The surface that the binder covered was built from two helical stretches rich in alanine, a loop carrying a proline, and neighbouring strands bearing arginines. It belonged to an Asp23/Gls24 family envelope stress response protein from Pseudonocardiaceae, and the binder was a nanobody. All the complexes were computer models, and all outcomes were predicted from them rather than measured.

The target sequence was: MEPAEHVEPAERVEAALLAHPSVARLHGGFASYLPGRRVDGVRLTDRTAVSVVLRAGRPIPEVVEELRAAVREVAGPAPVDITVADLEDL

The starting nanobody was: QVQLVESGGGLVQAGGSLRLSCAASGFTSGPPGLAWFRRAPGKEREFVAAIVVKYGFAFYTDSVKGRFTISRDHAKNTVSLQMNSLRPEDTAVYYCATRERRDGPSYWGQGTRVTVSA

Structure prediction before any mutation:
């Protein structure tokens, strides 16, 4: 636990996605704008929208469900929309 | 350079427990997270668990929820996977994986073998 640390919800989502080794990067089709910071590929409204580029080598539906679970763990029960914007060869 | 070394594998009977460790070194900055994958004989590598290093949040594949716990020891720069109530289908080589930075390549350890006998 990290008491006293202020962590924006979009930063938590970004970190959870980047913790998964099948995620190559977040995709900049949209973003969240924070004080002094931009988080590409995350939009938080009444839904959590994320856009990622995935590394090839695993079935996309399995990776997407793993990412959905990760986002719900860090951002709560809001519906999660995941876009796979591109697939990067290994 | 970045190195990941897994340890703690072995042979255990069903219902038993094992604790795997992943020691990470060679990072120029803190990694965003660390994940465990496993590969059973004749199968593809599958995701097991991951932890978001900065915040300590963890997430798991459904088949291990409630039985496995991933945790981090920040002082030792290690990540552990506590595996309880082991089943024969948990038999696999377990790998830890991470990335040095947000847009960098993924790094994998050499793996540690876990065998769960009936």
């Amino acid at each position: 636990m990290e008491p006293a640390e202020h962590v924006e919800p979009a930063e938590r989502v970004e970190a959870a996605l980047l913790a998964h080794p099948s995620v190559a990067r977040l995709h900049g089709g949209f973003a969240s704008y924070l004080p002094g910071r931009r988080v590409d590929g995350v939009r938080l409204t009444d839904r959590t929208a994320v856009s990622v580029v995935l590394r090839a080598g695993r079935p996309i539906p399995e990776v997407v469900e793993e990412l959905r679970a990760a986002v719900r763990e860090v951002a709560g029960p809001a519906p999660v929309d995941i876009t796979v914007a591109d697939l990067e060869d290994l | 350079q970045v190195q990941l070394v897994e340890s703690g594998g072995g042979l255990v009977q069903a219902g038993g427990s094992l604790r795997l460790s992943c020691a990470a070194s060679g990072f120029t900055s803190g990694p965003p997270g660390l994940a465990w994958f496993r590969r059973a004989p004749g199968k593809e590598r599958e995701f097991v668990a991951a932890i978001v290093v900065k915040y300590g949040f963890a997430f798991y594949t459904d088949s291990v929820k409630g039985r496995f716990t991933i945790s981090r020891d920040h002082a030792k720069n290690t990540v552990s996977l506590q595996m309880n109530s082991l089943r024969p289908e948990d038999t696999a080589v377990y790998y830890c994986a991470t990335r040095e930075r947000r847009d960098g390549p993924s790094y994998w350890g050499q793996g540690t073998r876990v065998t769960v006998s009936a």

Residues were numbered sequentially along each chain, without an antibody scheme, and every mutation was in the binder. At the outset, its CDR2 lay against the target's helices, its Ala35, Phe37, Ala97 and Trp108 gathered around target Pro21, and its Arg99 hydrogen-bonded to the target backbone nearby.

Trial 1 combined p.Pro32Ala in CDR1 with p.Phe57Trp in CDR2. Pro32 had no lasting contact, while Phe57 rested on target Arg12 and Val74. Predicted binding was stronger, and this became the running best. Ala32 stayed clear of the target, whereas Trp57 kept both partners and also reached target Met1 and Ala4. The broader ring was a plausible cause, although this trial could not separate the two mutations.

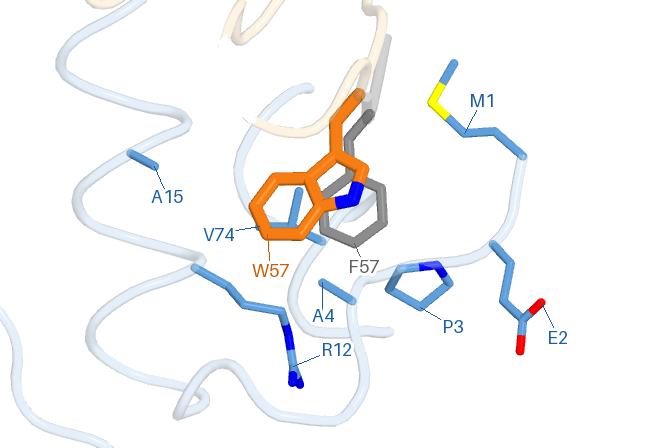
Here p.Phe57Trp is shown with target Met1, Ala4, Arg12 and Val74, the old side chain in gray, the new in orange and the target's residues in blue. Throughout, dashed lines are the polar contacts of just the one model drawn; only those that persist from model to model count as bonds in the text.

Trial 2 made p.Asp103Tyr in CDR3, where the aspartate only grazed target Ala24 and Arg25. Predicted binding hardly moved, and the running best stood. The tyrosine merely brushed target Arg25, apparently finding little use for its ring.

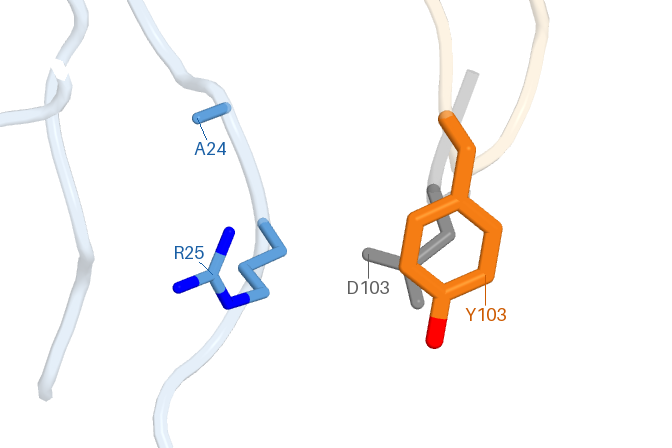
The mutation p.Asp103Tyr appears beside target Ala24 and Arg25.

Trial 3 paired p.Tyr55Leu in CDR2 with p.Ala97Met in CDR3. Tyr55 had leaned on target Val7, and Ala97 on target Pro21. The predicted effect was strongly negative, and both were dropped. The binder could no longer be placed with confidence. Losing the ring, crowding the proline, or both might have been responsible.

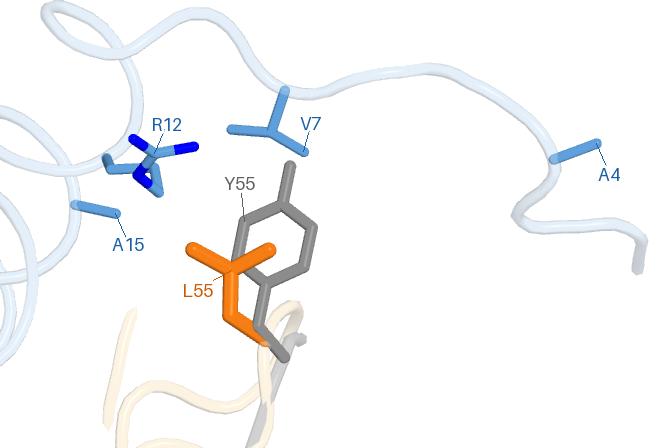
Target Ala4, Val7, Arg12 and Ala15 are drawn around p.Tyr55Leu.

In trial 4 came p.Gly33Phe in CDR1 and p.Ala58Asn in CDR2, at residues that had lightly touched target Ala19 and Glu73, respectively. The modelled interface deteriorated severely, and neither was kept. No reliable arrangement emerged. A ring may not have fitted where glycine had been, but the asparagine could also have contributed.

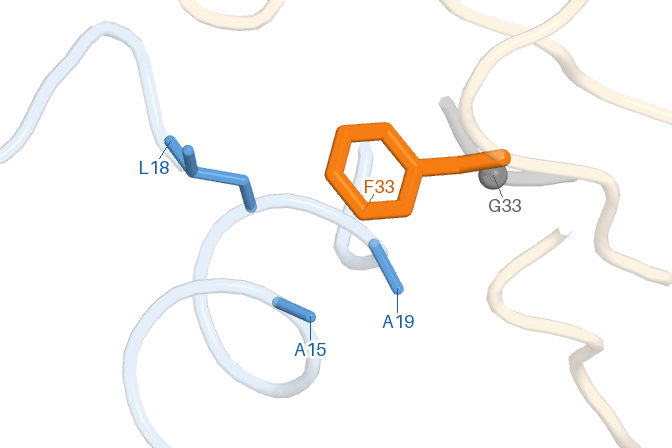
This view shows p.Gly33Phe with target Ala15, Leu18 and Ala19.

Trial 5 tested p.Ser106Gln in CDR3. The serine had hydrogen-bonded to target Arg55, against which it also lay, and to the backbone of target Pro21. The predicted effect was neutral, so serine stayed. Glutamine kept the backbone bond and pressed against both residues but lost the bond to Arg55, perhaps an even trade.

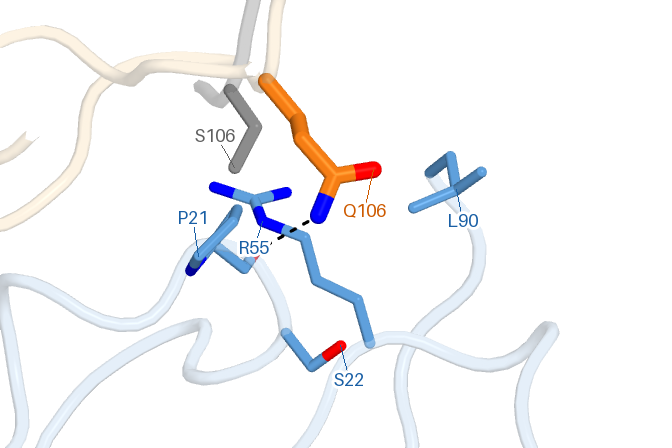
The mutation p.Ser106Gln is seen near target Pro21, Ser22 and Arg55.

Trial 6 introduced p.Tyr55Ser at the residue resting on target Val7. Predicted binding was much weaker, and tyrosine was retained. The variant had no dependable pose. Since this mutation came alone, it suggested that the large side chain supplied packing that serine could not.

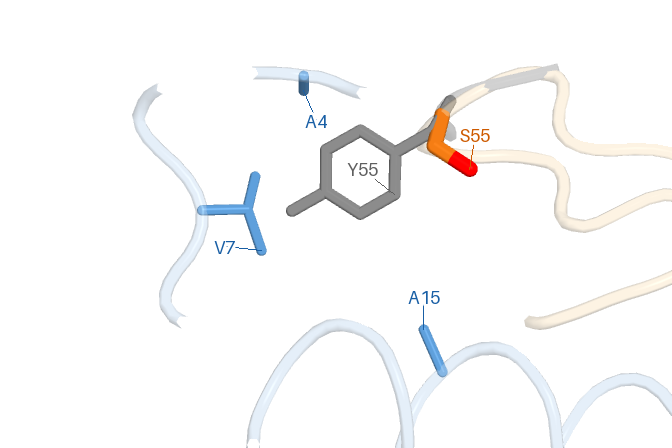
Laid onto the earlier design's pose, p.Tyr55Ser is shown with target Ala4, Val7 and Ala15.

Trial 7, p.Trp57Val, replaced the ring that spanned target Met1, Ala4, Arg12 and Val74. A large deterioration of the modelled interface followed, and the running best held. The binder's placement became uncertain. Valine, short and branched, probably could neither cover that patch nor offer another interaction in exchange.

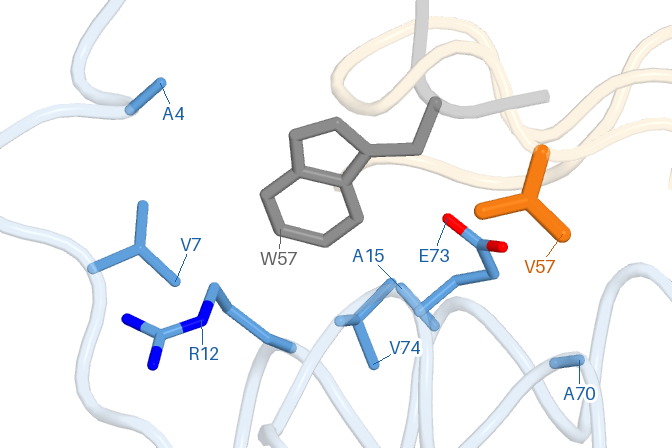
Target Ala4, Val7, Arg12 and Val74 surround p.Trp57Val.

Trial 8 made p.Val52Met in CDR2, where valine sat against the target's helical Ala15. The predicted effect was heavily negative, so valine remained. There was no trustworthy pose to inspect, but an alanine-rich helix face lets a partner come close, and methionine may have been too long for the gap.

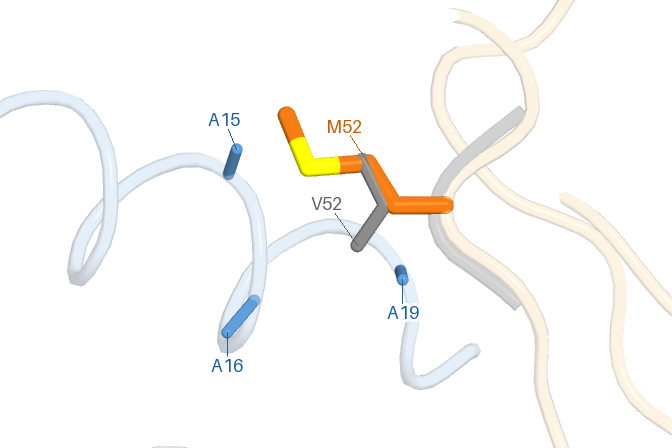
The mutation p.Val52Met is overlaid on the earlier design's pose, beside target Ala15, Ala16 and Ala19.

Trial 9 changed glycines in CDR1 and CDR2 through p.Gly33Ile and p.Gly56Ala. The first had skimmed target Ala19, the second target Met1. Predicted binding came out far weaker, and both glycines were kept. No convincing complex formed in the model. Glycine permits tight approaches and unusual backbone angles, and either position might have depended on that.

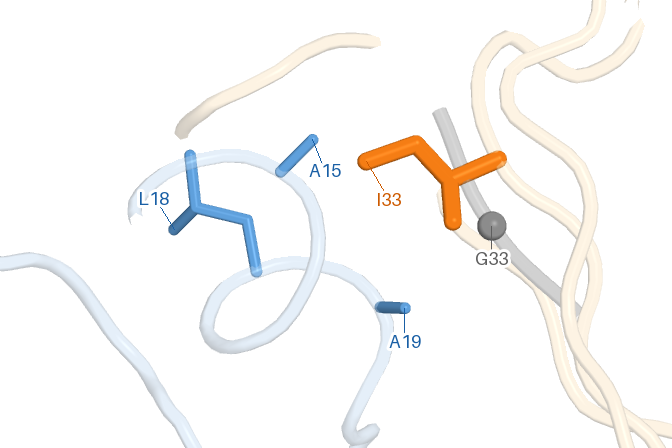
Here p.Gly33Ile appears with target Ala15, Leu18 and Ala19.

Trial 10 was p.Leu34Tyr, at a CDR1 residue in marginal contact with target Ala19. The modelled interface was about as good as before, and the mutation was left behind. Tyrosine was equally marginal. Elsewhere, a salt bridge appeared between binder Lys65 and target Glu73 while that between binder Arg102 and target Glu14 vanished, changes that may have cancelled.

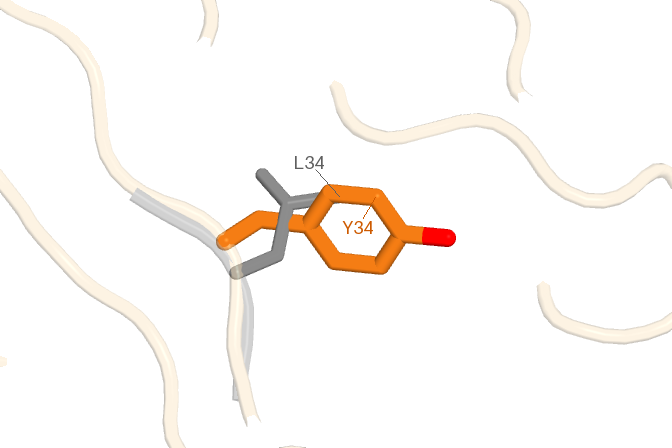
The mutation p.Leu34Tyr is shown with no target residue close enough to draw.

Trial 11 brought p.Arg102Lys to CDR3. The arginine had formed a salt bridge with target Glu14 and touched target Leu18, while lying near the like charge of target Arg37. The modelled interface improved, giving a new running best. Lysine preserved all these relationships and also packed against Glu14. Its slimmer charged end perhaps fitted better, though the possible repulsion remained.

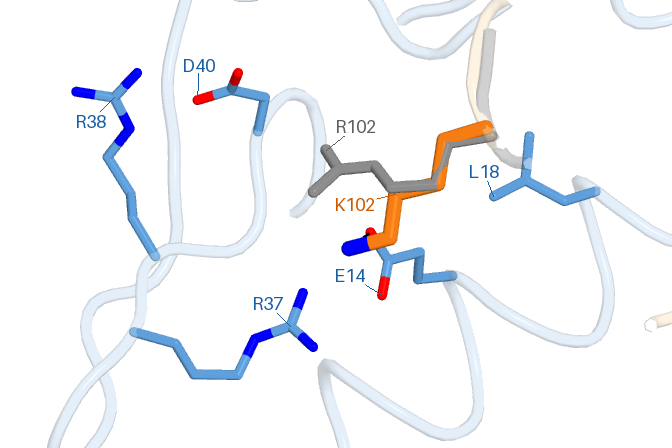
Target Glu14, Leu18 and Arg37 are drawn beside p.Arg102Lys.

Trial 12 tried p.Leu34Met, again at the leucine that grazed target Ala19. Predicted binding was essentially unchanged, and leucine stayed. Methionine made the same faint contact, suggesting that this side chain had little part in the interface.

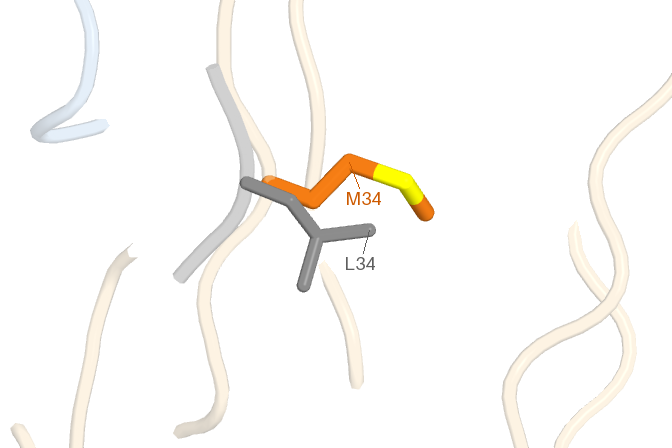
This close-up shows p.Leu34Met, with no target residue within drawing range.

Trial 13 applied p.Trp57Leu to a ring that now lay across target Ala4, Val7, Arg12 and Val74. The predicted effect was sharply negative, and tryptophan was retained. Leucine held on to Arg12 and Val74 but missed Ala4 and Val7, so it seemed to surrender coverage without gaining anything in return.

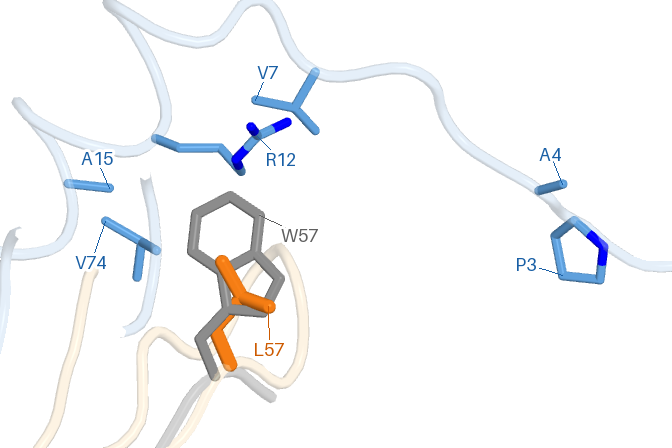
The mutation p.Trp57Leu sits among target Ala4, Val7, Arg12 and Val74.

In trial 14, p.Ser106Leu replaced the serine that touched target Pro21 and hydrogen-bonded to its backbone and to target Arg55. Predicted binding grew stronger, and leucine joined the running best. It gave up both hydrogen bonds and packed against the same two residues. Binder Ala50 also met target Ala19, while binder Trp108 left Pro21. Nonpolar contact with the proline ring and the arginine's carbon chain may have been worth more than bonds for which water competes.

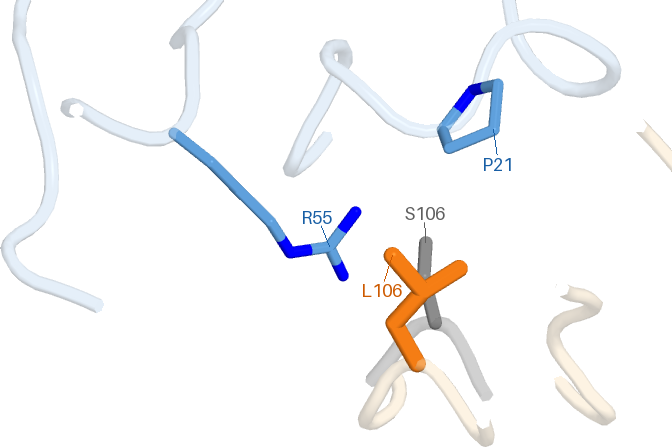
Here p.Ser106Leu is drawn with target Pro21 and Arg55.

Trial 15 made p.Val52Ile, adding one carbon to the side chain facing target Ala15. The modelled interface deteriorated greatly, so valine stayed. Isoleucine reached target Ala16 as well, but packing was lost between binder Ala50, Arg99 and Lys102 and target Ala19, Leu18 and Glu14, respectively. As with methionine, extra bulk seemed to disturb a close fit.

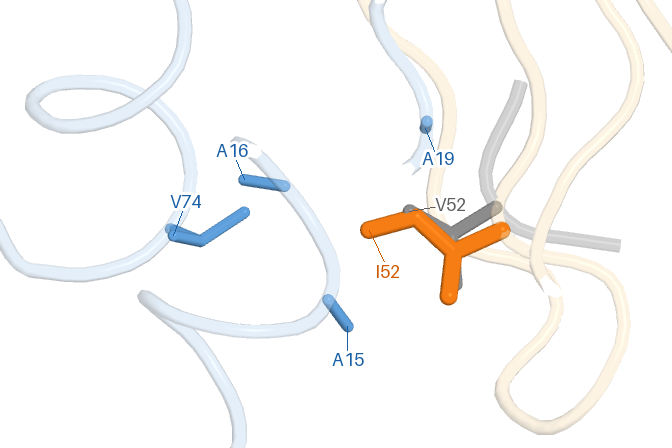
Target Ala15, Ala16, Ala19 and Val74 appear around p.Val52Ile.

Trial 16, p.Trp57Phe, restored the starting residue where tryptophan covered target Ala4, Val7, Arg12 and Val74. Predicted binding was weaker, and the reversal was discarded. Of those partners, phenylalanine reached only Arg12 and Val74. This isolated change supported the idea that tryptophan had helped in trial 1.

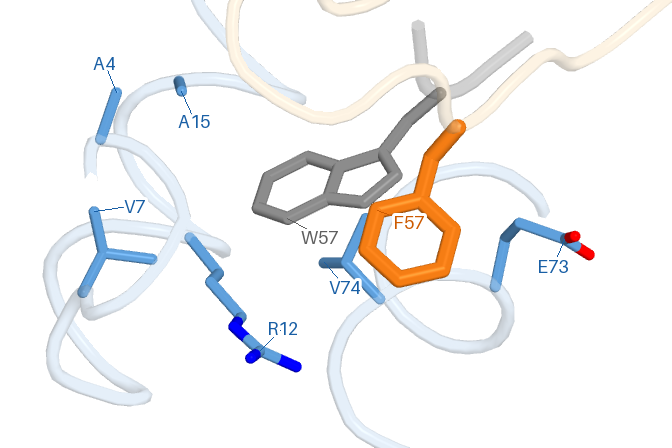
The mutation p.Trp57Phe is shown against target Ala4, Val7, Arg12 and Val74.

Trial 17 joined p.Lys54Glu in CDR2 with p.Asp103Tyr. By then Lys54 had a salt bridge to target Glu2, and Asp103 rested on target Arg25. The predicted effect was positive, and both entered the running best. Glu54 had no persistent partner, Tyr103 lay against target Leu18 and Arg25, and binder Val52 gained target Ala16 and Ala19, although binder Ala50 and Phe59 lost contacts. The ring's packing might have helped, but it had brought no gain alone in an earlier background, so neither mutation could take the credit.

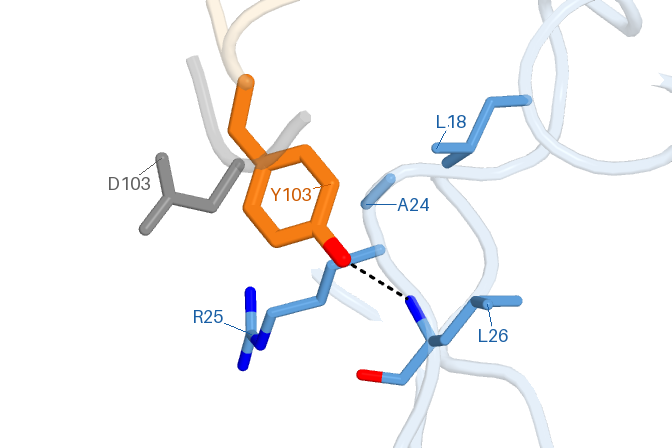
This view places p.Asp103Tyr beside target Leu18, Ala24, Arg25 and Leu26.

Trial 18 tested p.Leu106Trp where leucine contacted target Pro21 and Arg55. Much weaker predicted binding resulted, and leucine was kept. The binder shifted, with tryptophan lying on target Ala19, His20 and Pro21, and the backbone of binder Gly104 lost its hydrogen bond to Arg55. The ring was probably too large for the space that leucine occupied.

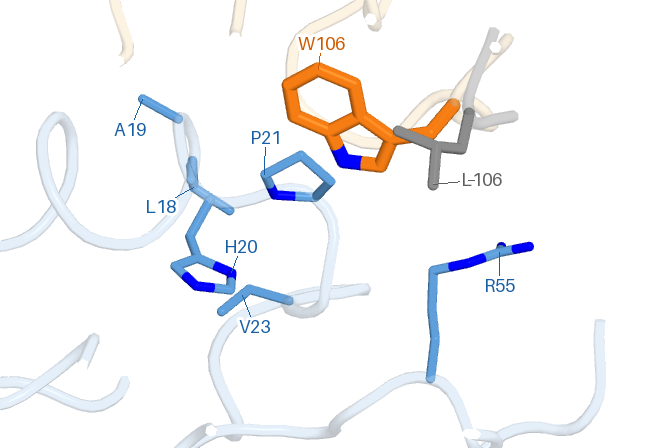
Target Ala19, His20, Pro21 and Arg55 are shown with p.Leu106Trp.

Trial 19 combined p.Glu54Met with p.Trp57Asp. Glu54 had no regular contact, and Trp57 at this stage touched target Arg12 and Val74. Predicted binding stayed about level, leaving the running best in place. Met54 found no lasting partner, while Asp57 formed a salt bridge with Arg12 and still touched Val74. Charge pairing may have compensated for the missing ring, as valine and leucine could not, although the aspartate was never tested alone.

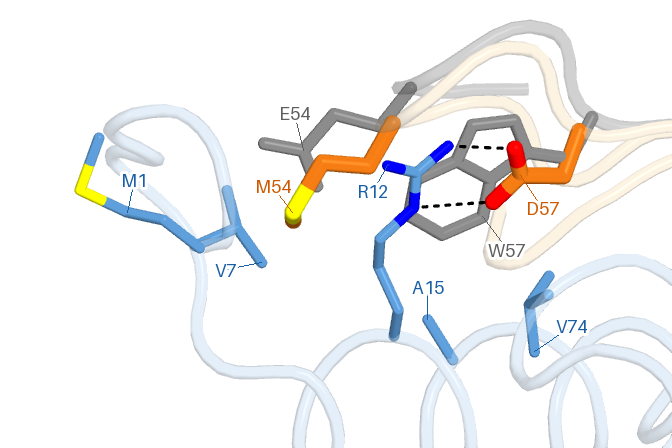
The mutations p.Trp57Asp and p.Glu54Met appear with target Met1, Val7, Arg12, Ala15 and Val74.

The best design overall was the one from trial 17, carrying p.Pro32Ala, p.Lys54Glu, p.Phe57Trp, p.Arg102Lys, p.Asp103Tyr and p.Ser106Leu. Its predicted binding was far stronger than that of the starting nanobody, and its interface was modelled with moderate confidence.

Its sequence was: QVQLVESGGGLVQAGGSLRLSCAASGFTSGPAGLAWFRRAPGKEREFVAAIVVEYGWAFYTDSVKGRFTISRDHAKNTVSLQMNSLRPEDTAVYYCATRERKYGPLYWGQGTRVTVSA

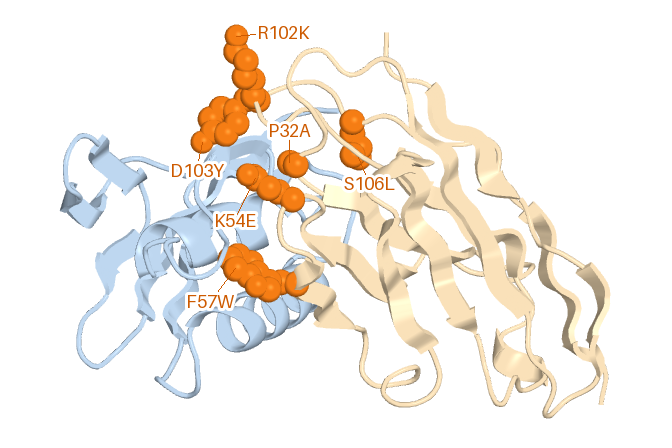
The whole final complex shows the target in pale blue and the binder in pale orange, with side chains that differ from the start as orange spheres.

So what did this target want from a binder? Along its helices and their neighbouring residues, the predictions favored a compact Val52 against target Ala15, Ala16 and Ala19, Tyr55 on target Val7, and Trp57 over target Arg12 and Val74, with aspartate a possible alternative there. In CDR3 they favored a medium-sized nonpolar Leu106 against target Pro21 and Arg55, and lysine over arginine at 102. Tyr103, on target Leu18 and Arg25, was favored only when it arrived with Glu54.

Binder Ala35, Phe37 and Ala97 around the target proline, Phe47 and Phe59 on the helices, and the hydrogen bonds from Arg99 and Gly104 also carried the modelled interface, though none was tested alone. The predictions argued against added bulk at binder position 52, tryptophan at 106, serine at 55 and smaller nonpolar residues at 57. Less certainly, because those mutations came in pairs, they also favored leaving the binder's Gly33, Gly56, Ala58 and Ala97 small.